# Nanobody substitutions at the interface with an antibiotic biosynthesis monooxygenase

The target was an antibiotic biosynthesis monooxygenase from Streptosporangiales.

Target sequence: MAATLMRIWRGWTRRSDADAYETYLLRTGLVGYTGVEGNRGVHMTRRDVGDNTEFCLVSLWDSWGAVRSFAGEDPALAVFYPEDDRFLVDRELVVSHYTIFDST

Starting nanobody, numbered sequentially along the chain: QVQLQESGGGLVQAGGSLRLSCAKSGRTSDVYMAGWFRQAPGKEREFVAAILWSSGITNYADSVKGRFTILRDKGMNTAYLQMNSLEPEDTAVYYCAAVAPRPGGFGNKLFWGQGTQVTVSS

A model of the two together, with the target as the first chain:
């Protein structure tokens, strides 16, 4: 039951939009992660970087099959929702994946 | 339901330039991102560049940053990859991808072109 994959995405808002984007993620983004069999959790994090707020979403998965159920045919591509354009001033279009070789 | 036609590949000497084109047709209204990928012999297909259709935000693989530029023309439903300062290591089949929401679920549905060969000689 241990996760074998970590998926990391980053996006940026203006500081003034950060609280609204956080609420938006919890209503729309979180459901996408937690509704997938083989998802083992997601950490939705933020920090201020200059005039912007950086969001870093770290999700944990049992398998590439589980990631594809979430992300679709090419898991390296980020998944976006319709209102992301209203919030994000920059974003990663390609996401990083790491194999988990140990965890405690 | 989305068709992609790639063009612009060919043989070029190291240091040279090529411009790839990818015209999309069919049901393209849901396409929100265009991308270029490449596959060299004996290697897995790898990401090269992507662009958001609406905003024009771009991402590039580290190996091509500063040399390649992805562009799109909304009126012509076409994405481009301008490749400058080409190196032999850039030799690959280049694939255009169009990215749309997956019907009835989360995630992406990708539509792929047929690929166009780029060969960079030393």
């Amino acid at each position: 039951m241990a996760a074998t994959l970590m998926r990391i995405w980053r996006g940026w808002t203006r500081r003034s939009d950060a609280d609204a984007y956080e609420t938006y993620l919890l209503r729309t983004g979180l459901v996408g992660y937690t509704g997938v069999e083989g998802n083992r959790g997601v950490h939705m994090t933020r920090r201020d970087v200059g005039d912007n707020t950086e969001f870093c979403l770290v999700s944990l998965w049992d398998s590439w099959g589980a990631v594809r159920s979430f992300a679709g045919e090419d898991p390296a591509l980020a998944v976006f929702y319709p209102e992301d354009d209203r919030f994000l001033v920059d974003r990663e279009l390609v996401v990083s994946h790491y194999t988990i070789f140990d965890s405690t | 339901q989305v068709q992609l036609q790639e063009s612009g590949g060919g043989l070029v000497q190291a240091g040279g330039s090529l411009r790839l084109s990818c015209a999309k047709s069919g049901r393209t209204s849901d396409v929100y991102m265009a991308g270029w990928f490449r596959q060299a012999p004996g290697k897995e297909r790898e990401f090269v560049a992507a662009i958001l259709w609406s905003s024009g935000i771009t991402n590039y693989a580290d190996s091509v940053k500063g040399r390649f530029t992805i562009l799109r023309d909304k009126g012509m439903n076409t994405a481009y990859l301008q490749m400058n300062s080409l190196e032999p290591e850039d030799t690959a089949v280049y694939y255009c991808a169009a990215v749309a929401p997956r019907p009835g679920g989360f995630g992406n549905k990708l539509f792929w072109g047929q690929g166009t060969q780029v060969t960079v000689s030393s």

All structures and outcomes here came from computational prediction, not laboratory measurement.

## The binder's CDR loops

The first candidate combined Ile57→Met in the binder's CDR2 with Gly107→Tyr in CDR3. Ile57 had rested against target Asp90, and Gly107 had shared a backbone hydrogen bond with target Phe70. The predicted effect on affinity was strongly detrimental, and the starting design remained the incumbent. The complex could not be modelled reliably. A tyrosine may not fit where the two backbones approached so closely, although the substitutions were not separated.

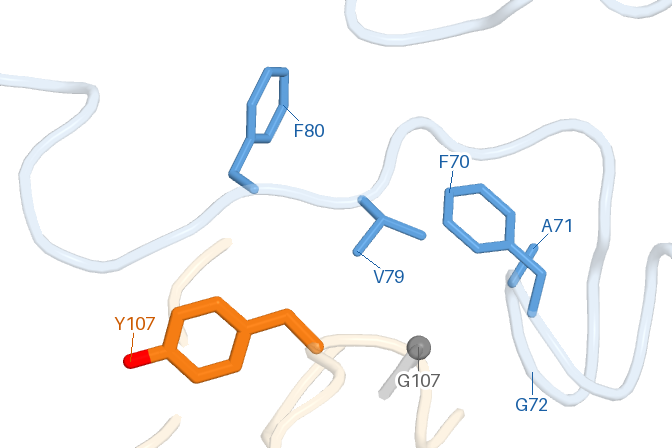
Gly107→Tyr, overlaid on the earlier pose near target Phe70, Ala71 and Gly72, with the old side chain gray, the new one orange and target residues blue. Here and below, any dashes link polar atoms that lie close in one sampled model; only those that persist from model to model count as bonds in the text.

Asn108→Tyr replaced a CDR3 residue that had bonded backbone to backbone with target Ala71 and also hydrogen-bonded to the main chain of Ala78. Swapped into the incumbent, it severely impaired predicted binding. No dependable binding mode emerged. The small amide of asparagine suits a nearby main chain, and a long aromatic side chain probably could not reproduce that geometry.

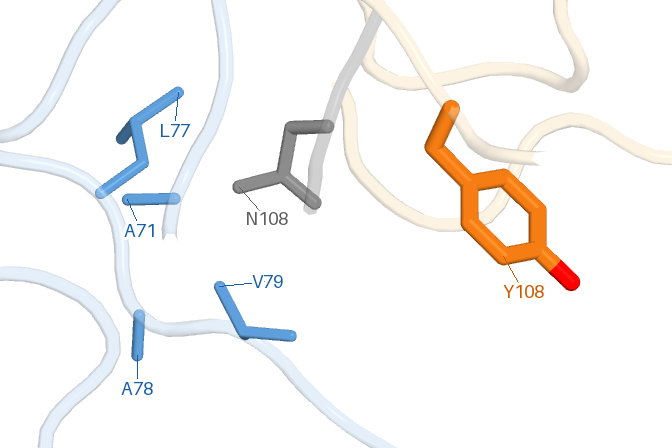
Asn108→Tyr, overlaid on the earlier pose beside target Ala71, Ala78 and Val79.

Leu52→Phe altered a CDR2 side chain nestled against target Phe80, Arg91 and Leu93. The predicted verdict was a greatly impaired binder. Its placement on the target was uncertain. Because phenylalanine is also hydrophobic, the likelier difficulty was the size and rigidity of its ring.

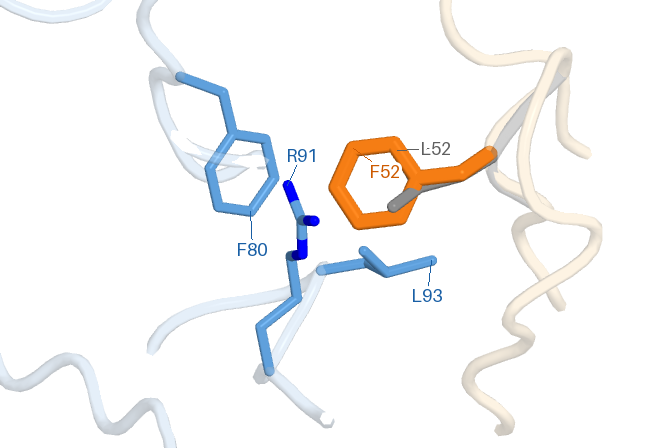
Leu52→Phe, overlaid on the earlier pose among target Phe80, Arg91 and Leu93.

The next candidate paired Ser29→Leu in CDR1 with Phe106→Gly in CDR3. Ser29 had made no consistent contact, whereas Phe106 had lain against target Val31, Gly32 and Tyr81. The expected effect on affinity was highly unfavorable, and the binder could not be placed with confidence. Removing a ring from the interface was the more obvious suspect, but the exposed leucine might also have contributed.

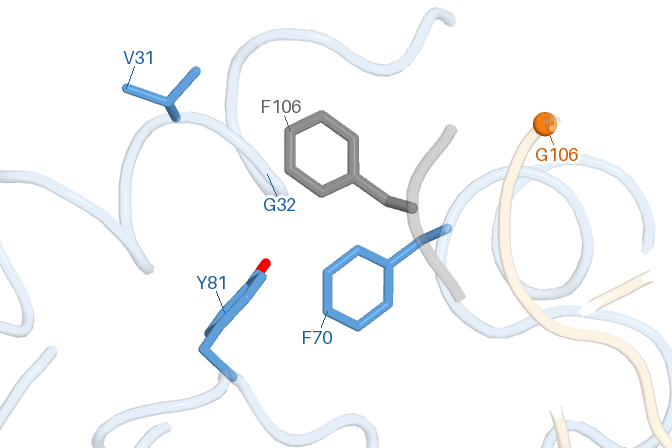
Phe106→Gly, overlaid on the earlier pose near target Val31, Gly32 and Tyr81.

## CDR2 and the target's Arg91–Val94 stretch

Leu52→Tyr returned to the binder position that met target Phe80, Arg91 and Leu93. In the incumbent, this substitution sharply weakened modelled binding. Again no reliable complex was obtained. Tyrosine fared like phenylalanine despite its hydroxyl, consistent with too little room for a six-membered ring.

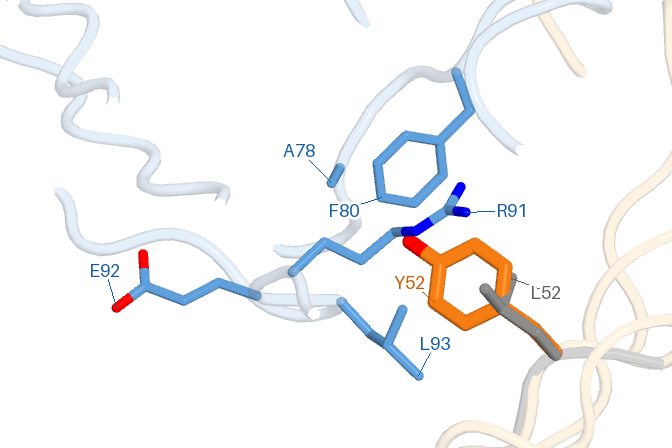
Leu52→Tyr, overlaid on the earlier pose among target Phe80, Arg91 and Leu93.

Asn59→Gln lengthened a CDR2 residue that had touched target Glu92 and Leu93 and hydrogen-bonded to the Leu93 backbone. The predicted verdict was an improved binder, which became the incumbent. Gln59 bonded to the main chain of both Leu93 and Val94 and packed against those residues. The extra methylene probably let the same amide chemistry reach farther along the target's exposed backbone.

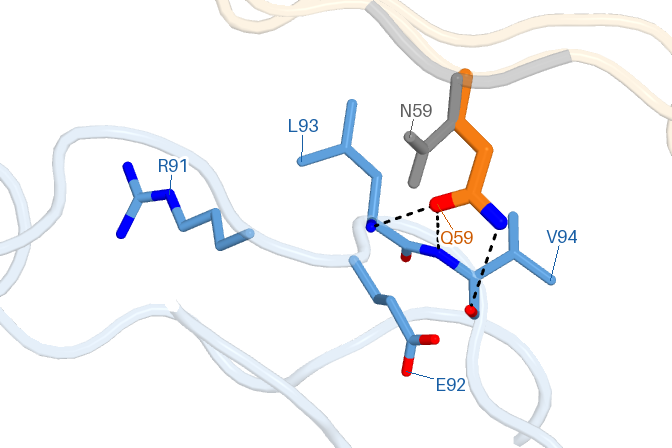
Asn59→Gln beside target Glu92, Leu93 and Val94.

Tyr32→Val in CDR1 was tested with Leu52→His. In the incumbent, Tyr32 had leaned on target Phe80, and Leu52 on Arg91 and Leu93. The computed effect on affinity was detrimental. Val32 still met Phe80, while His52 packed against Phe80, Arg91 and Leu93 and hydrogen-bonded to Asp85 and Arg91. Elsewhere, binder Met33 and Val99 reached Phe80, but Met33 left Leu93 and binder Arg102 lost its bonds to the target backbone. The new polar contacts may not have repaid those losses and the cost of burying histidine, though neither substitution could be blamed alone.

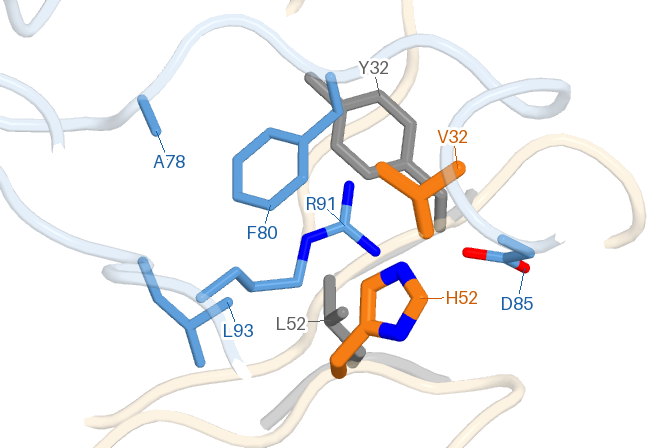
Leu52→His and Tyr32→Val with target Phe80, Asp85, Arg91 and Leu93.

Another candidate joined Leu52→Ile to Gly107→Ala. Leu52 had contacted target Arg91 and Leu93, while Gly107 only skimmed Phe70, Ala71, Gly72 and Val79 in this incumbent. Together they greatly reduced predicted binding, leaving no trustworthy model of the complex. Both substitutions were small, but isoleucine branches closer to the backbone than leucine, and alanine cannot adopt every conformation open to glycine. Either might have disturbed the fit.

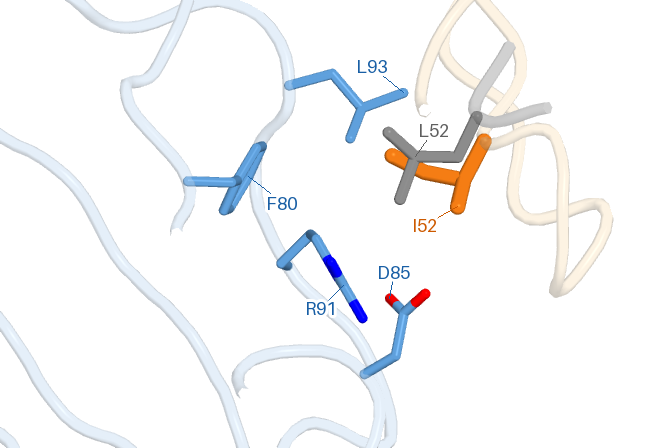
Leu52→Ile near target Phe80, Arg91 and Leu93.

## CDR3 and the target's Arg68–Tyr81 segment

Arg102→Leu removed a CDR3 side chain that had hydrogen-bonded to the backbone of target Arg68 and Ser69. The predicted verdict was an impaired binder. Leu102 merely grazed Gly72, and the bond from binder Ser54 to target Asp85 also disappeared. Arginine's long reach and multiple donors probably suited the carbonyls near the end of this target helix, to which leucine could offer nothing.

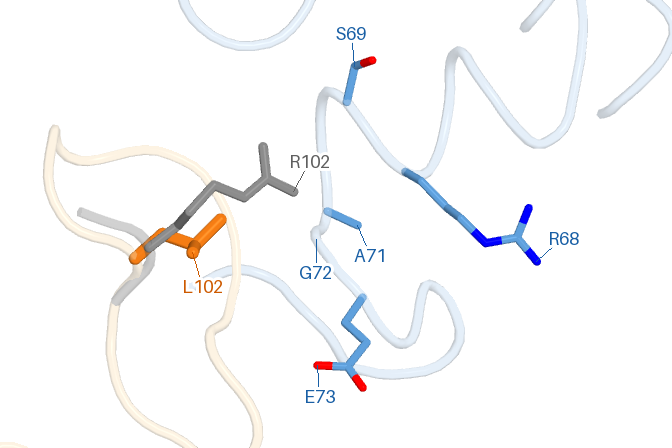
Arg102→Leu near target Arg68, Ser69 and Gly72.

Met33→Ile in CDR1 was combined with Gly107→Met. Met33 had packed against target Leu77 and Leu93, and Gly107 had lightly brushed Phe70–Gly72 and Val79. The expected effect on affinity was severely detrimental, and the binding mode was unresolved. Every candidate that replaced Gly107 had now fared this way, suggesting that the position tolerated no side chain. Each carried a second substitution, however, and here the loss of methionine's flexible reach at position 33 could also have mattered.

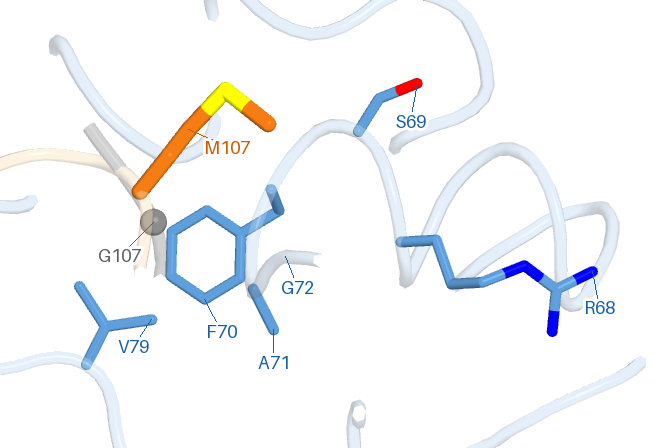
Gly107→Met beside target Phe70, Ala71, Gly72 and Val79.

Thr58→Gly in CDR2 accompanied Asn108→Asp. Thr58 had only marginal contact with target Leu93, whereas Asn108 had bonded backbone to backbone with Ala71 and Glu73 and also to the Ala78 main chain. Introduced into the incumbent, the pair badly impaired predicted binding. No convincing placement was found. Aspartate keeps asparagine's shape but lacks its side-chain donor and brings negative charge toward an acidic loop. That was a plausible cause, although glycine might also have loosened CDR2.

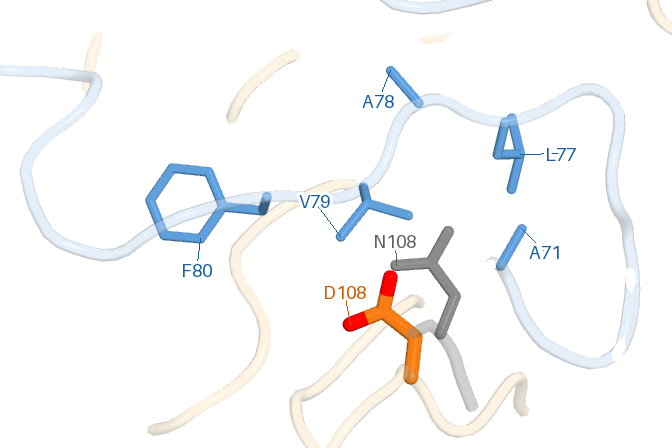
Asn108→Asp, overlaid on the earlier pose near target Ala71, Ala78 and Val79.

Phe106→His exchanged a CDR3 ring that, in the incumbent, had rested on target Gly32. The modelled verdict was an improved binder, and it took over as incumbent with Gln59 retained. His106 packed against Phe70, Val79 and Tyr81 and hydrogen-bonded to Tyr81 and the Phe70 backbone. Binder Leu110 also regained a backbone bond to target Glu73. The imidazole probably preserved ring packing while satisfying polar groups that phenylalanine could not.

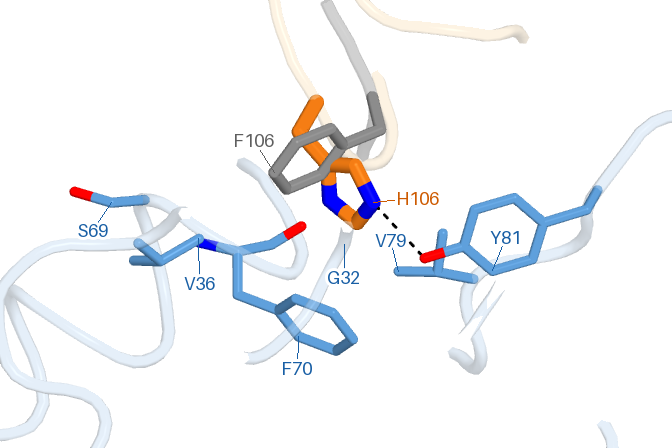
Phe106→His among target Gly32, Phe70, Val79 and Tyr81.

## The CDR2 rim and the CDR3 contact surface

Ile57→Pro was paired with Arg102→Lys. Ile57 had lain loosely beside target Val89–Arg91 and Leu93, and Arg102 had bonded to the Arg68 and Ser69 backbone. The predicted effect on affinity was unfavorable. Pro57 just reached Leu93, and Lys102 found no stable partner. Binder Phe37 gained contact with Leu77, but the bond from Ser54 to target Asp85 was lost, as were the links from binder Asn108 and Lys109 to Glu73. Positive charge alone seemed unable to replace arginine, though proline may also have distorted CDR2.

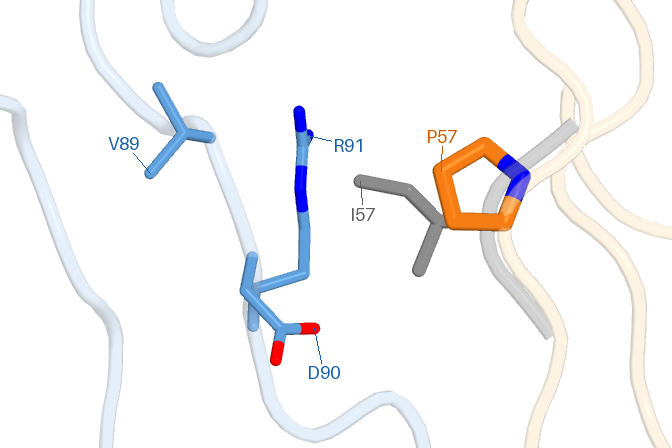
Ile57→Pro near target Val89, Asp90 and Arg91.

Ile57→Tyr placed a larger residue at the same binder position, which had only fringed target Val89–Arg91 and Leu93. Swapped into the incumbent, it weakened predicted binding. Tyr57 nevertheless packed against Asp90 and Leu93 and hydrogen-bonded to Asp90 and the Arg91 backbone. Meanwhile, binder Met33 lost target Leu77, and Ser54 lost Asp85. The ring may have gained its peripheral contacts by shifting the binder away from more valuable ones.

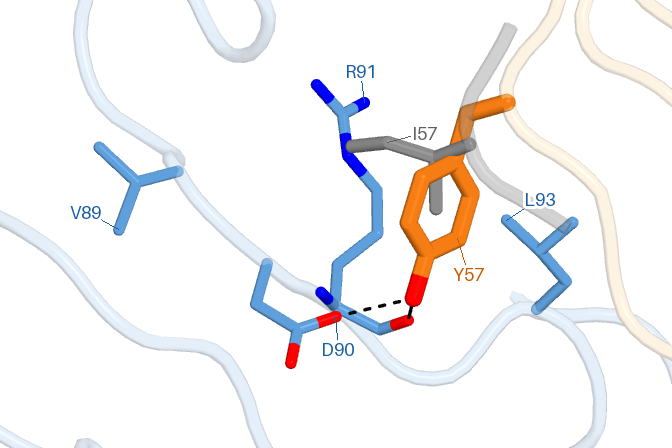
Ile57→Tyr beside target Asp90, Arg91 and Leu93.

Ser54→Trp and Ile57→Val were made together in CDR2. Ser54 had hydrogen-bonded to target Asp85, while Ile57 had sat at the edge of the interface. The computed verdict was an impaired binder. Trp54 made no lasting contact, Val57 only brushed Asp90 and Leu93, and binder Leu110 lost its backbone bond to Glu73. Giving up a hydroxyl matched to a carboxylate was the likeliest cost, although it was not tested separately.

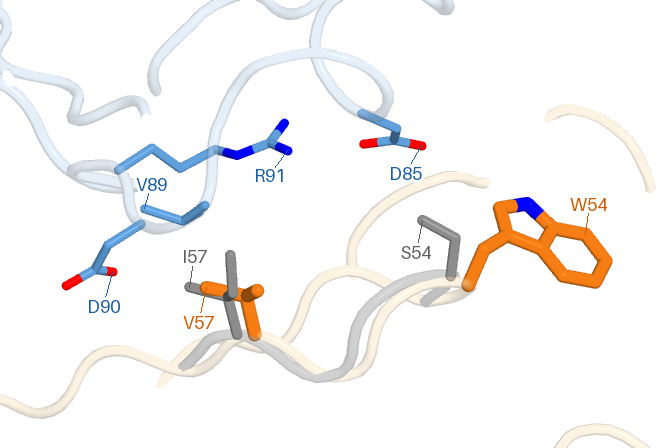
Ile57→Val and Ser54→Trp near target Asp85, Asp90 and Arg91.

His106→Gly removed the binder ring that had packed against target Phe70, Val79 and Tyr81 and bonded to Phe70 and Tyr81. The predicted effect on affinity was detrimental. Gly106 made a backbone bond with Gly72, and binder Phe37 and Gln59 picked up packing against Leu77 and Val94, respectively, but Arg102 let go of Ser69. As in the earlier candidate with glycine here, the absence of a ring probably left the surface beside Tyr81 uncovered.

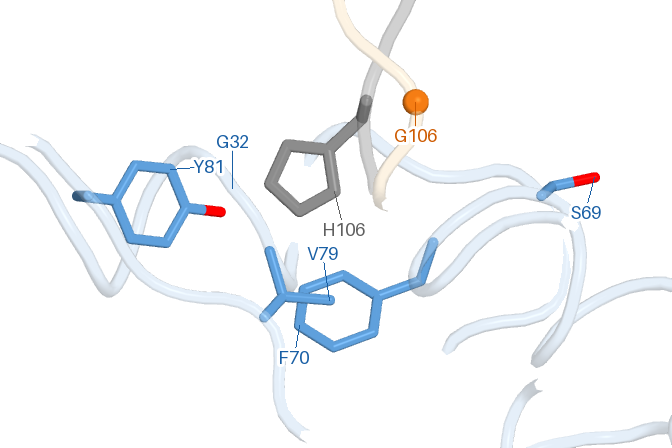
His106→Gly near target Phe70, Val79 and Tyr81.

Ile57→Thr was combined with Leu110→Phe in CDR3. Ile57 had only glancing contacts around target Asp90, while Leu110 had packed against Asp74 and Leu77 and bonded through its backbone to Glu73. Added to the incumbent, the pair boosted predicted binding, and this candidate replaced it. Thr57 stayed peripheral near Leu93, whereas Phe110 covered Gly72, Asp74 and Leu77. Binder Phe37 reached Asp74 and Leu77, and Tyr32 bonded to the Phe80 backbone, although Met33 lost Leu93 and His106 lost Phe70. Broader aromatic packing on the target loop was a plausible explanation, but the contribution of threonine was not isolated.

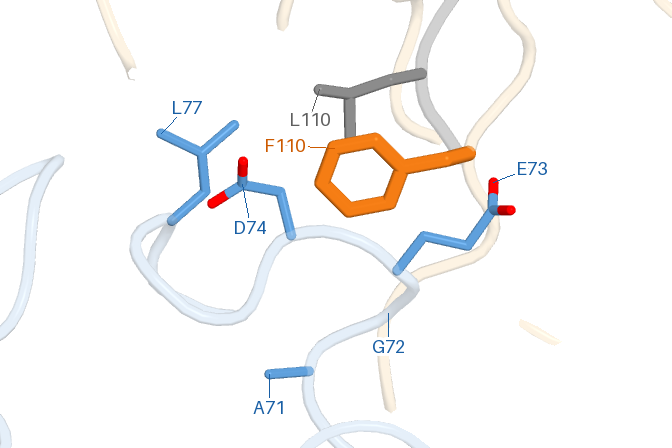
Leu110→Phe against target Gly72, Asp74 and Leu77.

## The interface as a whole

The best design carried Ile57→Thr, Asn59→Gln, Phe106→His and Leu110→Phe. Its interface was modelled with confidence, and it was predicted to bind far better than the starting nanobody.

Final sequence: QVQLQESGGGLVQAGGSLRLSCAKSGRTSDVYMAGWFRQAPGKEREFVAAILWSSGTTQYADSVKGRFTILRDKGMNTAYLQMNSLEPEDTAVYYCAAVAPRPGGHGNKFFWGQGTQVTVSS

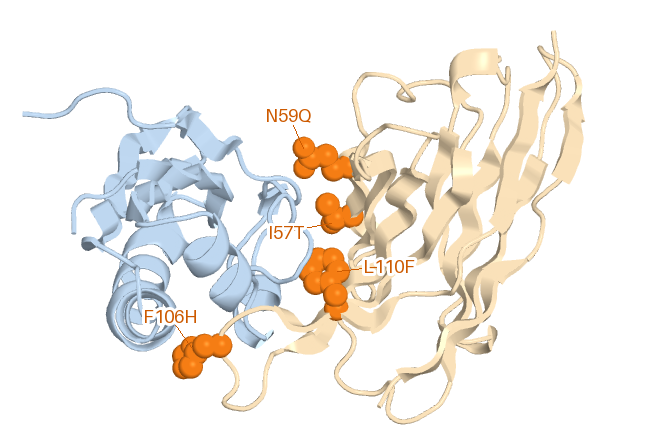
The whole final complex, with the target pale blue, the binder pale orange and the side chains that differ from the start as orange spheres.

The predictions favored a binder that covered the target's hydrophobic loop residues while pairing with its exposed backbone. Binder Met33, Phe37, Phe47 and Phe110 gathered around target Leu77, and framework Trp112 met Glu73 and Asp74. Binder Tyr32 and Leu52 covered Phe80, with Leu52 also reaching Arg91 and Leu93. Position 106 did best with a polar ring able to pack against and bond to target Tyr81.

The preferred polar side chains on the binder were glutamine at 59 for the Leu93–Val94 backbone, arginine at 102 for the Ser69 backbone, asparagine at 108 for the Ala71 and Ala78 backbone, and serine at 54 for Asp85. The predictions argued against large rings at 52, 57 and 108, glycine at 106, and leucine at 102. On the weaker evidence of paired substitutions, they also favored keeping Gly107 and avoiding lysine at 102 or an acid at 108. New contacts did not ensure better predicted binding when established ones were lost elsewhere.